# Substitutions in an antibody Fv against ubiquitin-related modifier 1

The target is ubiquitin-related modifier 1: MTELNITLQFSGGMELLFDKQIEIKTSIPSEINGVKTTMKELIEFVKDKHLKERPELFVDGDTVRPGILVLINDADWELEGELEYEVAEGDKIVFISTLHGG

Starting Fv, with heavy (H:) and light (L:) chains each numbered sequentially: VH: QVQLVQSGAEVKKPGSSVKVSCKASGYTFTIRAIHWVRQAPGQGLEWIGVISFITGQTAYNQKFKGRATITADKSTSTAYMELSSLRSEDTAVYYCARIGLLGSDSKGLQEVWGQGTLVTVSS VL: QIQLTQSPSSLSASVGDRVTITCSASSSVSYIAWYQQKPGKAPKAWIYKTSILESGVPSRFSGSGSGTDYTLTISSLQPEDFATYYCQQIHQGQYTFGGGTKVEIK

Computed backbone of the complex, before any changes:
Amino acid sequence: MTELNITLQFSGGMELLFDKQIEIKTSIPSEINGVKTTMKELIEFVKDKHLKERPELFVDGDTVRPGILVLINDADWELEGELEYEVAEGDKIVFISTLHGG
Amino acid sequence: QVQLVQSGAEVKKPGSSVKVSCKASGYTFTIRAIHWVRQAPGQGLEWIGVISFITGQTAYNQKFKGRATITADKSTSTAYMELSSLRSEDTAVYYCARIGLLGSDSKGLQEVWGQGTLVTVSS
Amino acid sequence: QIQLTQSPSSLSASVGDRVTITCSASSSVSYIAWYQQKPGKAPKAWIYKTSILESGVPSRFSGSGSGTDYTLTISSLQPEDFATYYCQQIHQGQYTFGGGTKVEIK
Repeated sequence: MTELNITLQFSGGMELLFDKQIEIKTSIPSEINGVKTTMKELIEFVKDKHLKERPELFVDGDTVRPGILVLINDADWELEGELEYEVAEGDKIVFISTLHGG
Repeated sequence: QVQLVQSGAEVKKPGSSVKVSCKASGYTFTIRAIHWVRQAPGQGLEWIGVISFITGQTAYNQKFKGRATITADKSTSTAYMELSSLRSEDTAVYYCARIGLLGSDSKGLQEVWGQGTLVTVSS
Repeated sequence: QIQLTQSPSSLSASVGDRVTITCSASSSVSYIAWYQQKPGKAPKAWIYKTSILESGVPSRFSGSGSGTDYTLTISSLQPEDFATYYCQQIHQGQYTFGGGTKVEIK
């Protein structure tokens, strides 16, 4: 199984849910249960492996809470296919809270 | 509630350009991205592209690459779609919309369509 | 780019009939959305995440499927359900609609 090396970044107060970490370099399998790893699986991975508290402030069902912006390699994930985006080696995924500090 | 209000119908000659506007009104903080979709008479829906109000970035259906230009003005909550080198087969109703797989059940996200703008291309 | 093929392209059914519309993707997708459009009107979001009804959609509508094969079902057709239904998906930043299924009462 191939591992994908990725960078997670958190800002806008999002880092407070991750022990004040603004960047995490980690790896994730390229497939999970025979399915290519997409942003859907990545969000679950981030929740399960790195989120320290208050999951209701990060996820809503199988996606991020509506007040969270997601950037994939500096692009709005809505341009990349949202949950359907297939994660690639070297991807930078940024989670930005727009409602947390306000 | 969010509403998308589009500019009025246009009649254009082949080879010219058209620019359709789409103004978001109401609770606009939930508008993240605006899509453009067209529908030729008696035909189905065809996605043209999308712009993020967050980043200003765009993506286009490959079919429209080089002819469609989508822009936005955050200060007026208005998106624009310009289509150049018009042909008769570009005659269609052009919609702006929030579309996606996430639905309207999340607080702050709302699936909504503009009323449509008829663009007629004829000589 | 993924193609979505809807079947049938049109159908006629009586009030009270069970109606099933299919949407087949050229390769596997995770979710489908469905839209209802009446003549002269903009489409309306109807079903999202394959099976979740938008607010105000009657419970006689349901969505199901996975992989490449998805369906929209109306358990007991009503006169107000006369419309065209479109499926839609997102893959690699490309949004695609199916060709539509026109539902006629009769």

All structures and binding effects here are model predictions, and experiments might show otherwise.

## 1. H:S52M

Can the H:S52M mutant out-bind the starting template?

Prediction: No, it falls short. In CDR-H2, H:S52 hydrogen-bonds to target D76 and packs against it. With methionine, the model finds no reliable pose, perhaps because the longer side chain crowds the site and cannot supply that bond.

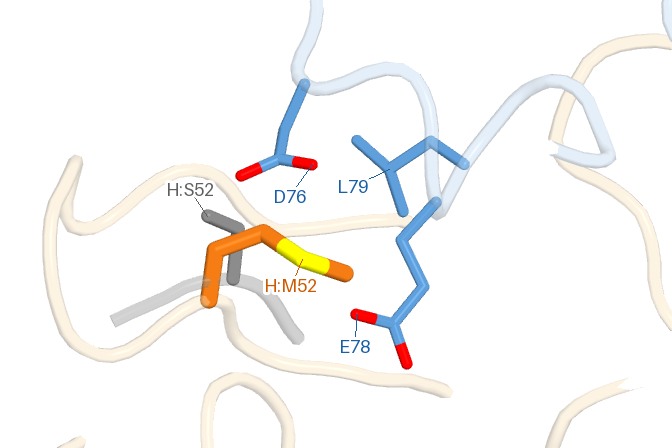
H:S52M near target D76, E78 and L79, with the old side chain gray, the new one orange and target residues blue. Dashes in these pictures mark polar contacts in a single prediction; some don't hold up in repeat predictions, and the text doesn't count them.

## 2. L:Y31N

Does binding rise after L:Y31N?

Prediction: Yes, it rises, and this mutant becomes the template. The CDR-L1 tyrosine hydrogen-bonds to target D62 and rests on L83, whereas asparagine bonds to and packs against target E84. The pose shifts, so the smaller polar residue may let the Fv settle more favorably.

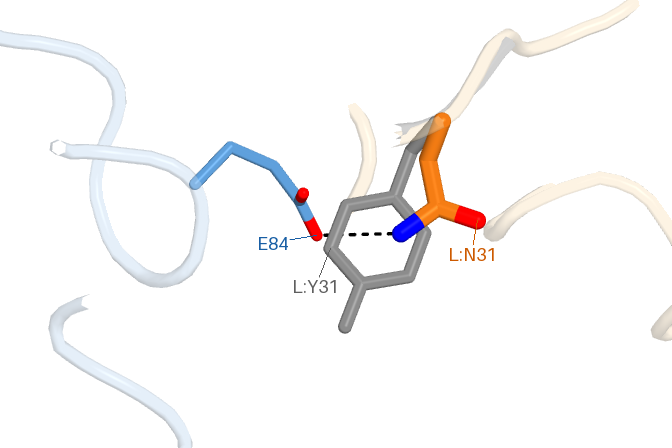
L:Y31N beside target E84, with the old binder laid onto the new pose.

## 3. H:T55W and H:L102Y

Is H:T55W with H:L102Y deleterious to binding?

Prediction: Yes, it is deleterious. In the template, H:T55 in CDR-H2 grazes target D76, and H:L102 in CDR-H3 lies against target E82 and L83. The mutant cannot be placed with confidence. Aromatic bulk at either position could be responsible.

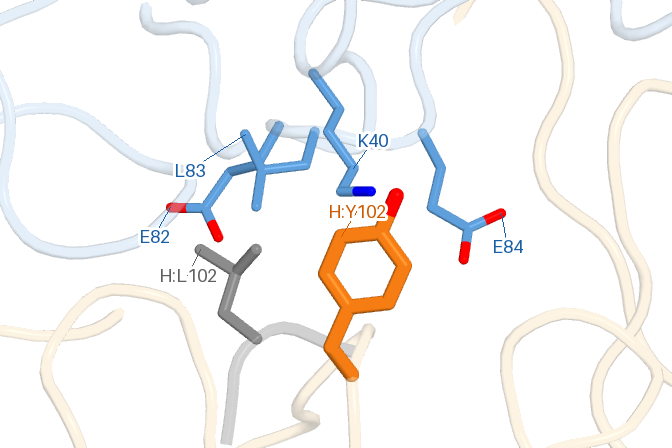
H:L102Y near target K40, E82, L83 and E84.

## 4. L:Y95R

Is L:Y95R bad news for binding?

Prediction: No, binding rises greatly, and the substitution is carried forward. Both CDR-L3 residues only brush target E78 and G81, so direct contacts explain little, though a positive charge may suit this acidic surface. Elsewhere, H:R32 and H:G103 gain hydrogen bonds to the target backbone and H:A59 meets target L79, while H:A33 loses its bond to target E78.

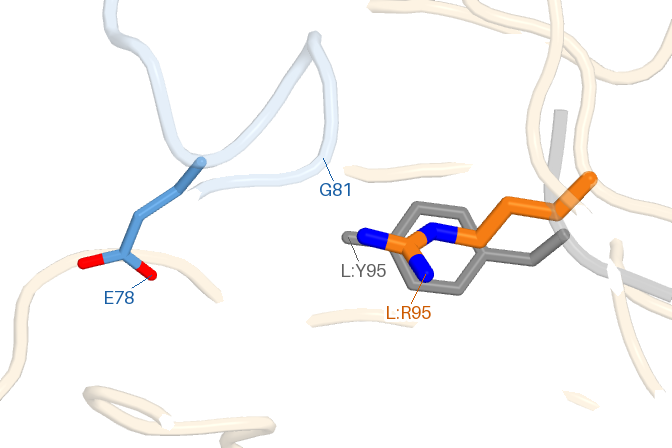
L:Y95R beside target E78 and G81.

## 5. H:L109S and L:S30R

Can a mutant with H:L109S and L:S30R out-bind the template?

Prediction: No, it falls far short. H:L109S removes CDR-H3 packing against target P66, while L:S30R trades a hydrogen bond to target E86 for a salt bridge with E41. The pose moves, and H:R32, H:G103 and H:S104 lose hydrogen bonds. The new bridge apparently cannot offset these losses.

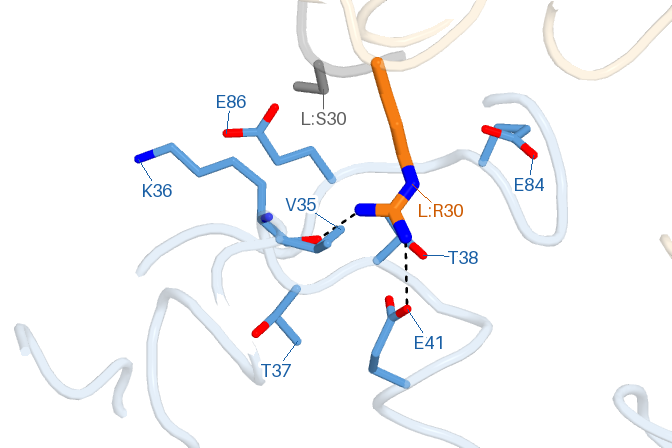
L:S30R near target K36, E41, E84 and E86.

## 6. H:S52R and L:I32L

Does binding rise after H:S52R and L:I32L?

Prediction: No, it falls sharply. The template's H:S52 bonds to target D76, and L:I32 in CDR-L1 just reaches target E84. No dependable pose emerges for the mutant. Arginine may be too large for the serine's site despite its complementary charge, but its effect is not isolated.

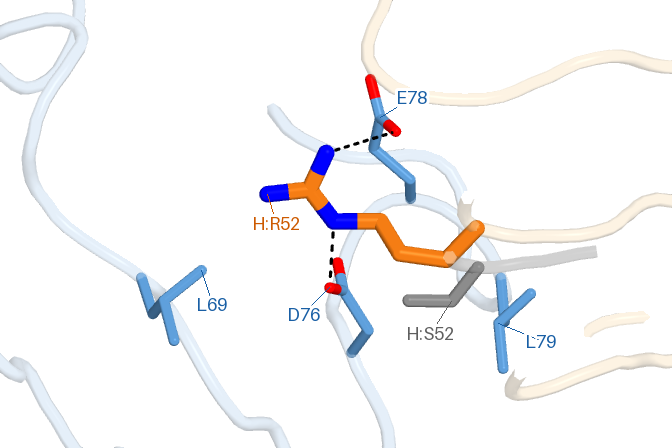
H:S52R near target L69, D76, E78 and L79.

## 7. L:I90V

Is L:I90V deleterious to binding?

Prediction: No, it is neutral, and the template stays. The CDR-L3 isoleucine sits against target E80 and G81, and the shorter valine keeps only G81. The extra carbon seems to contribute little.

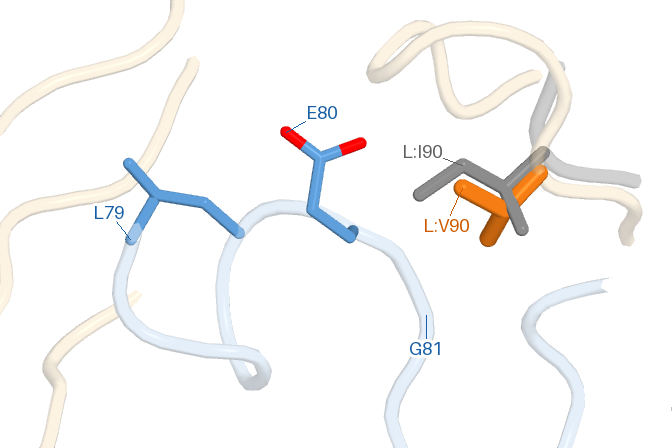
L:I90V beside target L79, E80 and G81.

## 8. H:S104Y and L:N31F

Are H:S104Y and L:N31F together bad news for binding?

Prediction: Yes, binding suffers. In CDR-H3, H:S104Y exchanges a hydrogen bond to target D60 for packing against D62. L:N31F gives up a bond to the target E84 backbone and meets V35 and T38 instead. Aromatic packing appears a poor replacement for these polar contacts, though either substitution could dominate.

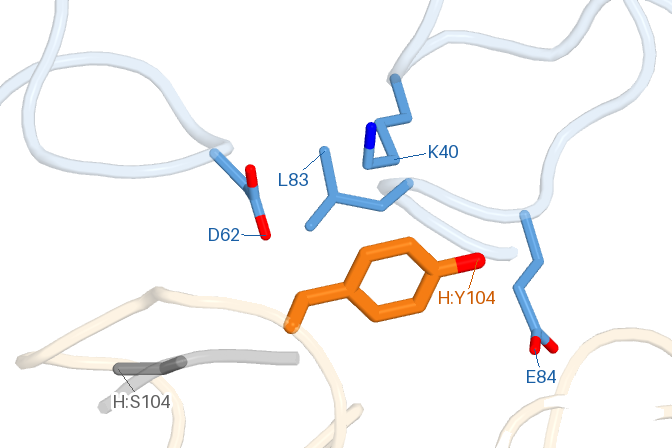
H:S104Y near target K40, D62, L83 and E84, with the old binder laid onto the new pose.

## 9. H:R32V and H:L101N

Can a mutant with H:R32V and H:L101N out-bind the template?

Prediction: No, it falls well short. H:R32 in CDR-H1 forms a salt bridge with target E78 and bonds to the I68 backbone, while valine merely grazes E78. H:L101N in CDR-H3 alters only light contacts, including one with target P66. Losing the arginine is a plausible cause, but the pair leaves this unproven.

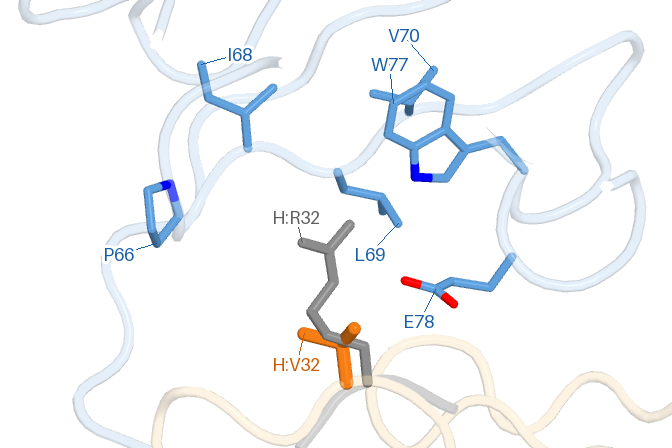
H:R32V near target P66, I68, L69 and E78.

## 10. L:I90R

Does binding rise after L:I90R?

Prediction: No, it stays flat, and the template is unchanged. Packing against target E80 and G81 gives way to a faint touch on E84. Gains elsewhere, including a salt bridge from H:R32 to target E82, may balance losses such as the L:N31 bond to target E84.

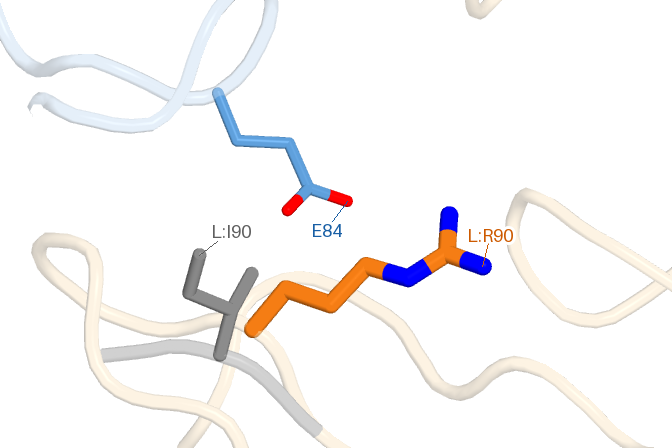
L:I90R beside target E84, with the old binder laid onto the new pose.

## 11. H:T55N and H:T58Y

Is H:T55N with H:T58Y deleterious to binding?

Prediction: No, it is neutral, and neither is kept. H:T55N moves a glancing contact from target L71 and D76 to D74, while H:T58 and its replacement both skim target L79. Such marginal CDR-H2 contacts probably leave little to gain or lose.

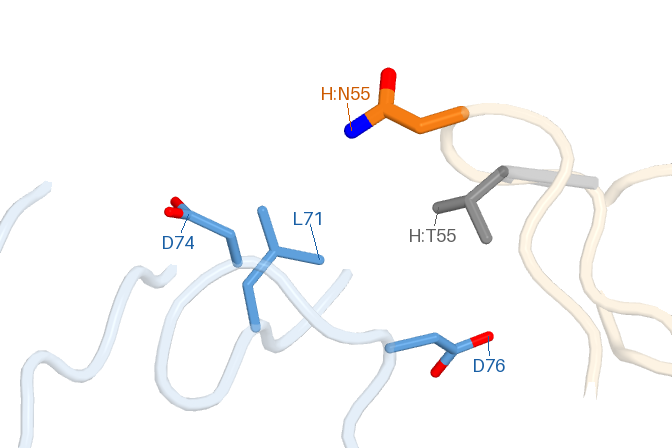
H:T55N near target L71, D74 and D76.

## 12. H:S52T

Is H:S52T bad news for binding?

Prediction: Yes, binding suffers. Threonine packs against target D76 and L79 but loses serine's hydrogen bond to D76, although H:T55 picks one up. The added methyl group may keep the hydroxyl from lining up, suggesting a tight site.

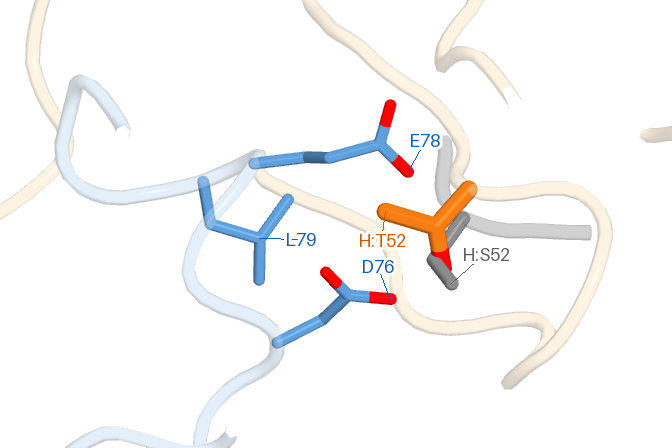
H:S52T near target D76, E78 and L79.

## 13. H:L102R and H:K107Y

Can a mutant with H:L102R and H:K107Y out-bind the template?

Prediction: Yes, it can, and both substitutions join the template. H:L102R replaces packing against target L83 and E84 with a salt bridge to E84, while neither H:K107 nor the new tyrosine holds a stable target contact. L:R95 also gains a bond to the target L79 backbone. Charge pairing is the likelier explanation, though neither CDR-H3 substitution is tested alone.

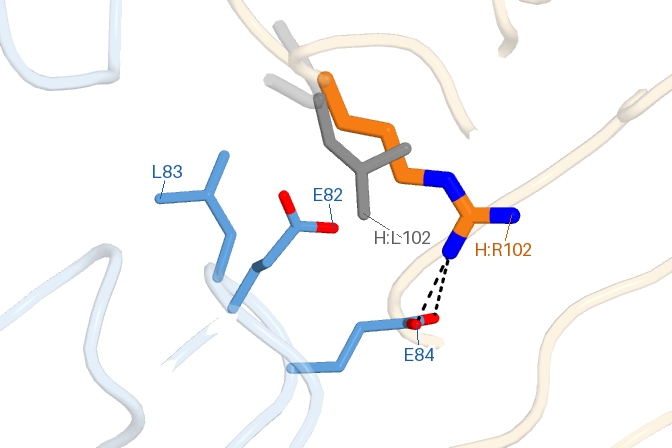
H:L102R beside target E82, L83 and E84.

## 14. H:Q57V

Does binding rise after H:Q57V?

Prediction: No, it falls steeply. H:Q57 in CDR-H2 hydrogen-bonds to the backbone of target D74 and D76 and lies against A75. Valine's short, nonpolar side chain cannot make those bonds, which may be why the mutant has no convincing pose.

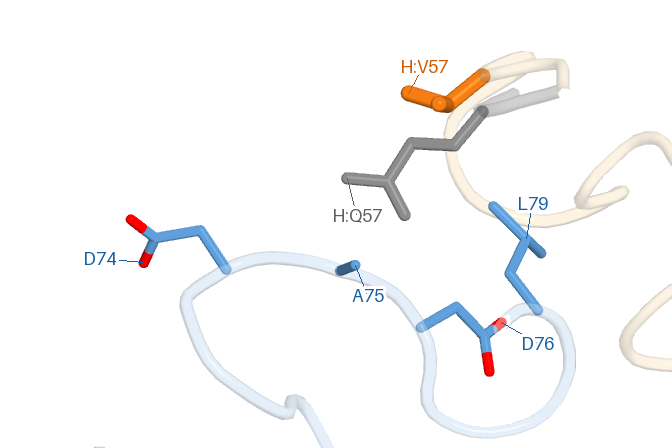
H:Q57V near target D74, A75 and D76, laid onto the earlier design's pose.

## 15. H:S106H

Is H:S106H deleterious to binding?

Prediction: No, it is neutral, and serine stays. This CDR-H3 position bonds to target D60 through its own backbone, which probably explains the tolerance. Histidine keeps the bond and adds packing against D60 without evident benefit.

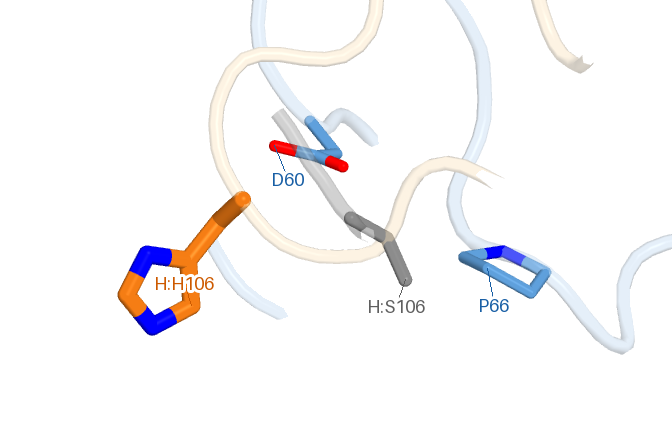
H:S106H beside target D60 and P66.

## 16. H:G103Y and L:R95K

Are H:G103Y and L:R95K together bad news for binding?

Prediction: Yes, binding suffers badly. H:G103Y swaps a backbone-to-backbone bond with target D62 for packing against D60, T63 and P66. L:R95K loses bonds to the backbone of target E78 and L79, and the H:R102 salt bridge also disappears. The CDR-H3 loop may need glycine's flexibility, lysine may lack arginine's bonding reach, or both.

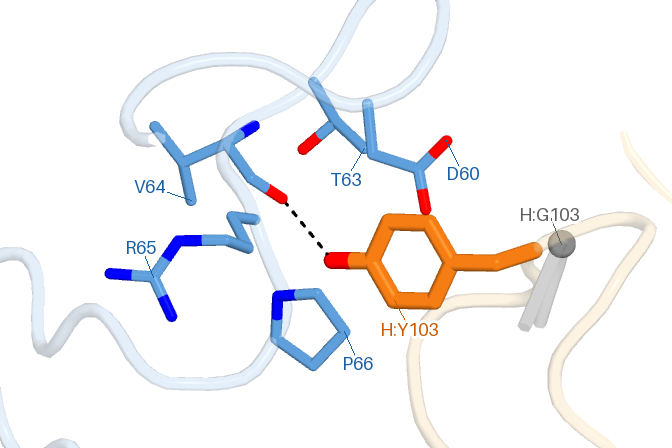
H:G103Y near target D60, T63 and P66, with the old binder laid onto the new pose.

## 17. H:Q57H

Can the H:Q57H mutant out-bind the template?

Prediction: No, it falls far short. Glutamine grips the backbone of target D74 and D76, whereas histidine leaves the pose uncertain. Polarity alone seems insufficient without the length and geometry of glutamine's amide side chain.

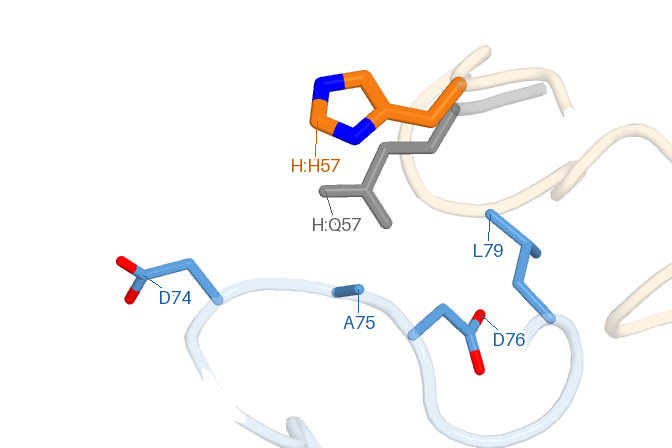
H:Q57H near target D74, A75 and D76, laid onto the earlier design's pose.

## 18. H:Q57F

Does binding rise after H:Q57F?

Prediction: No, it drops heavily. The phenyl ring cannot replace glutamine's hydrogen bonds to target D74 and D76, and again no trustworthy pose results. Together with valine and histidine, this points to a specific need for glutamine.

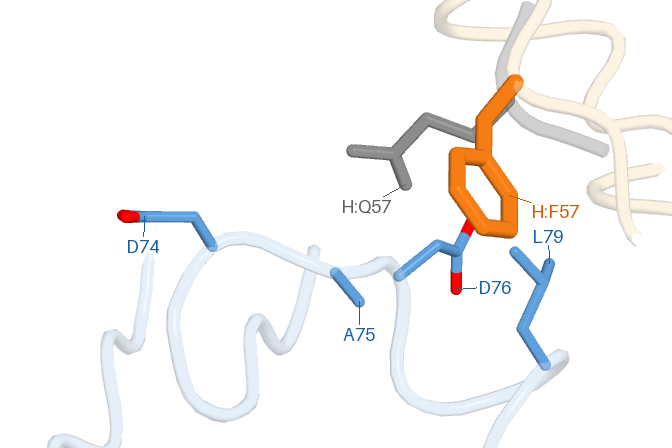
H:Q57F near target D74, A75 and D76, laid onto the earlier design's pose.

## What the predictions favor

The best design is mutant 13, which carries L:Y31N, L:Y95R, H:L102R and H:K107Y. Its interface is modelled with confidence, and it is predicted to bind far better than the start.

Its sequence is: VH: QVQLVQSGAEVKKPGSSVKVSCKASGYTFTIRAIHWVRQAPGQGLEWIGVISFITGQTAYNQKFKGRATITADKSTSTAYMELSSLRSEDTAVYYCARIGLRGSDSYGLQEVWGQGTLVTVSS VL: QIQLTQSPSSLSASVGDRVTITCSASSSVSNIAWYQQKPGKAPKAWIYKTSILESGVPSRFSGSGSGTDYTLTISSLQPEDFATYYCQQIHQGQRTFGGGTKVEIK

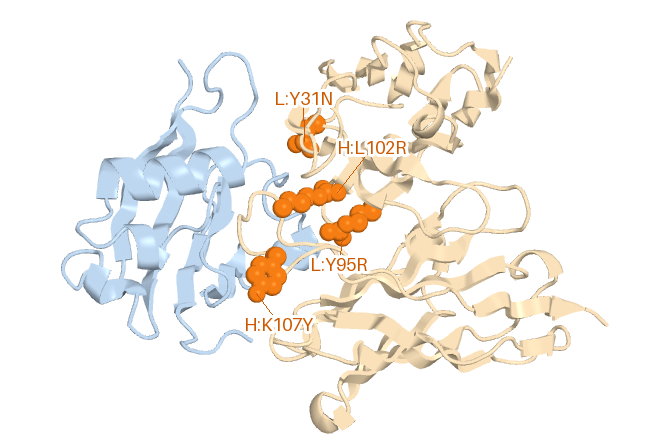
The final complex, with the target pale blue, the binder pale orange and side chains that differ from the start as orange spheres.

Against this acidic surface, the predictions favor well-placed arginines: H:R32 pairing with target E78 and E82, H:R102 with target E84, and L:R95 bonding to the backbone of target E78 and L79. Placement matters, since L:I90R brings no predicted gain.

They also favor closely fitted polar residues: a small serine at H:52 for target D76, glutamine at H:57 for the target D74 and D76 backbone, and asparagine at L:31 for target E84. The stretch from H:G103 to H:S106 holds target D60 and D62, mostly through its own backbone. Nonpolar packing surrounds these bonds, with H:V50 and H:A59 on target L79, H:I54 on target L69, and H:L101 and H:L109 on target P66.

L:90 and H:106 tolerate the substitutions tried. The predictions argue against enlarging H:S52, replacing H:Q57, or trading interface hydrogen bonds for aromatic bulk.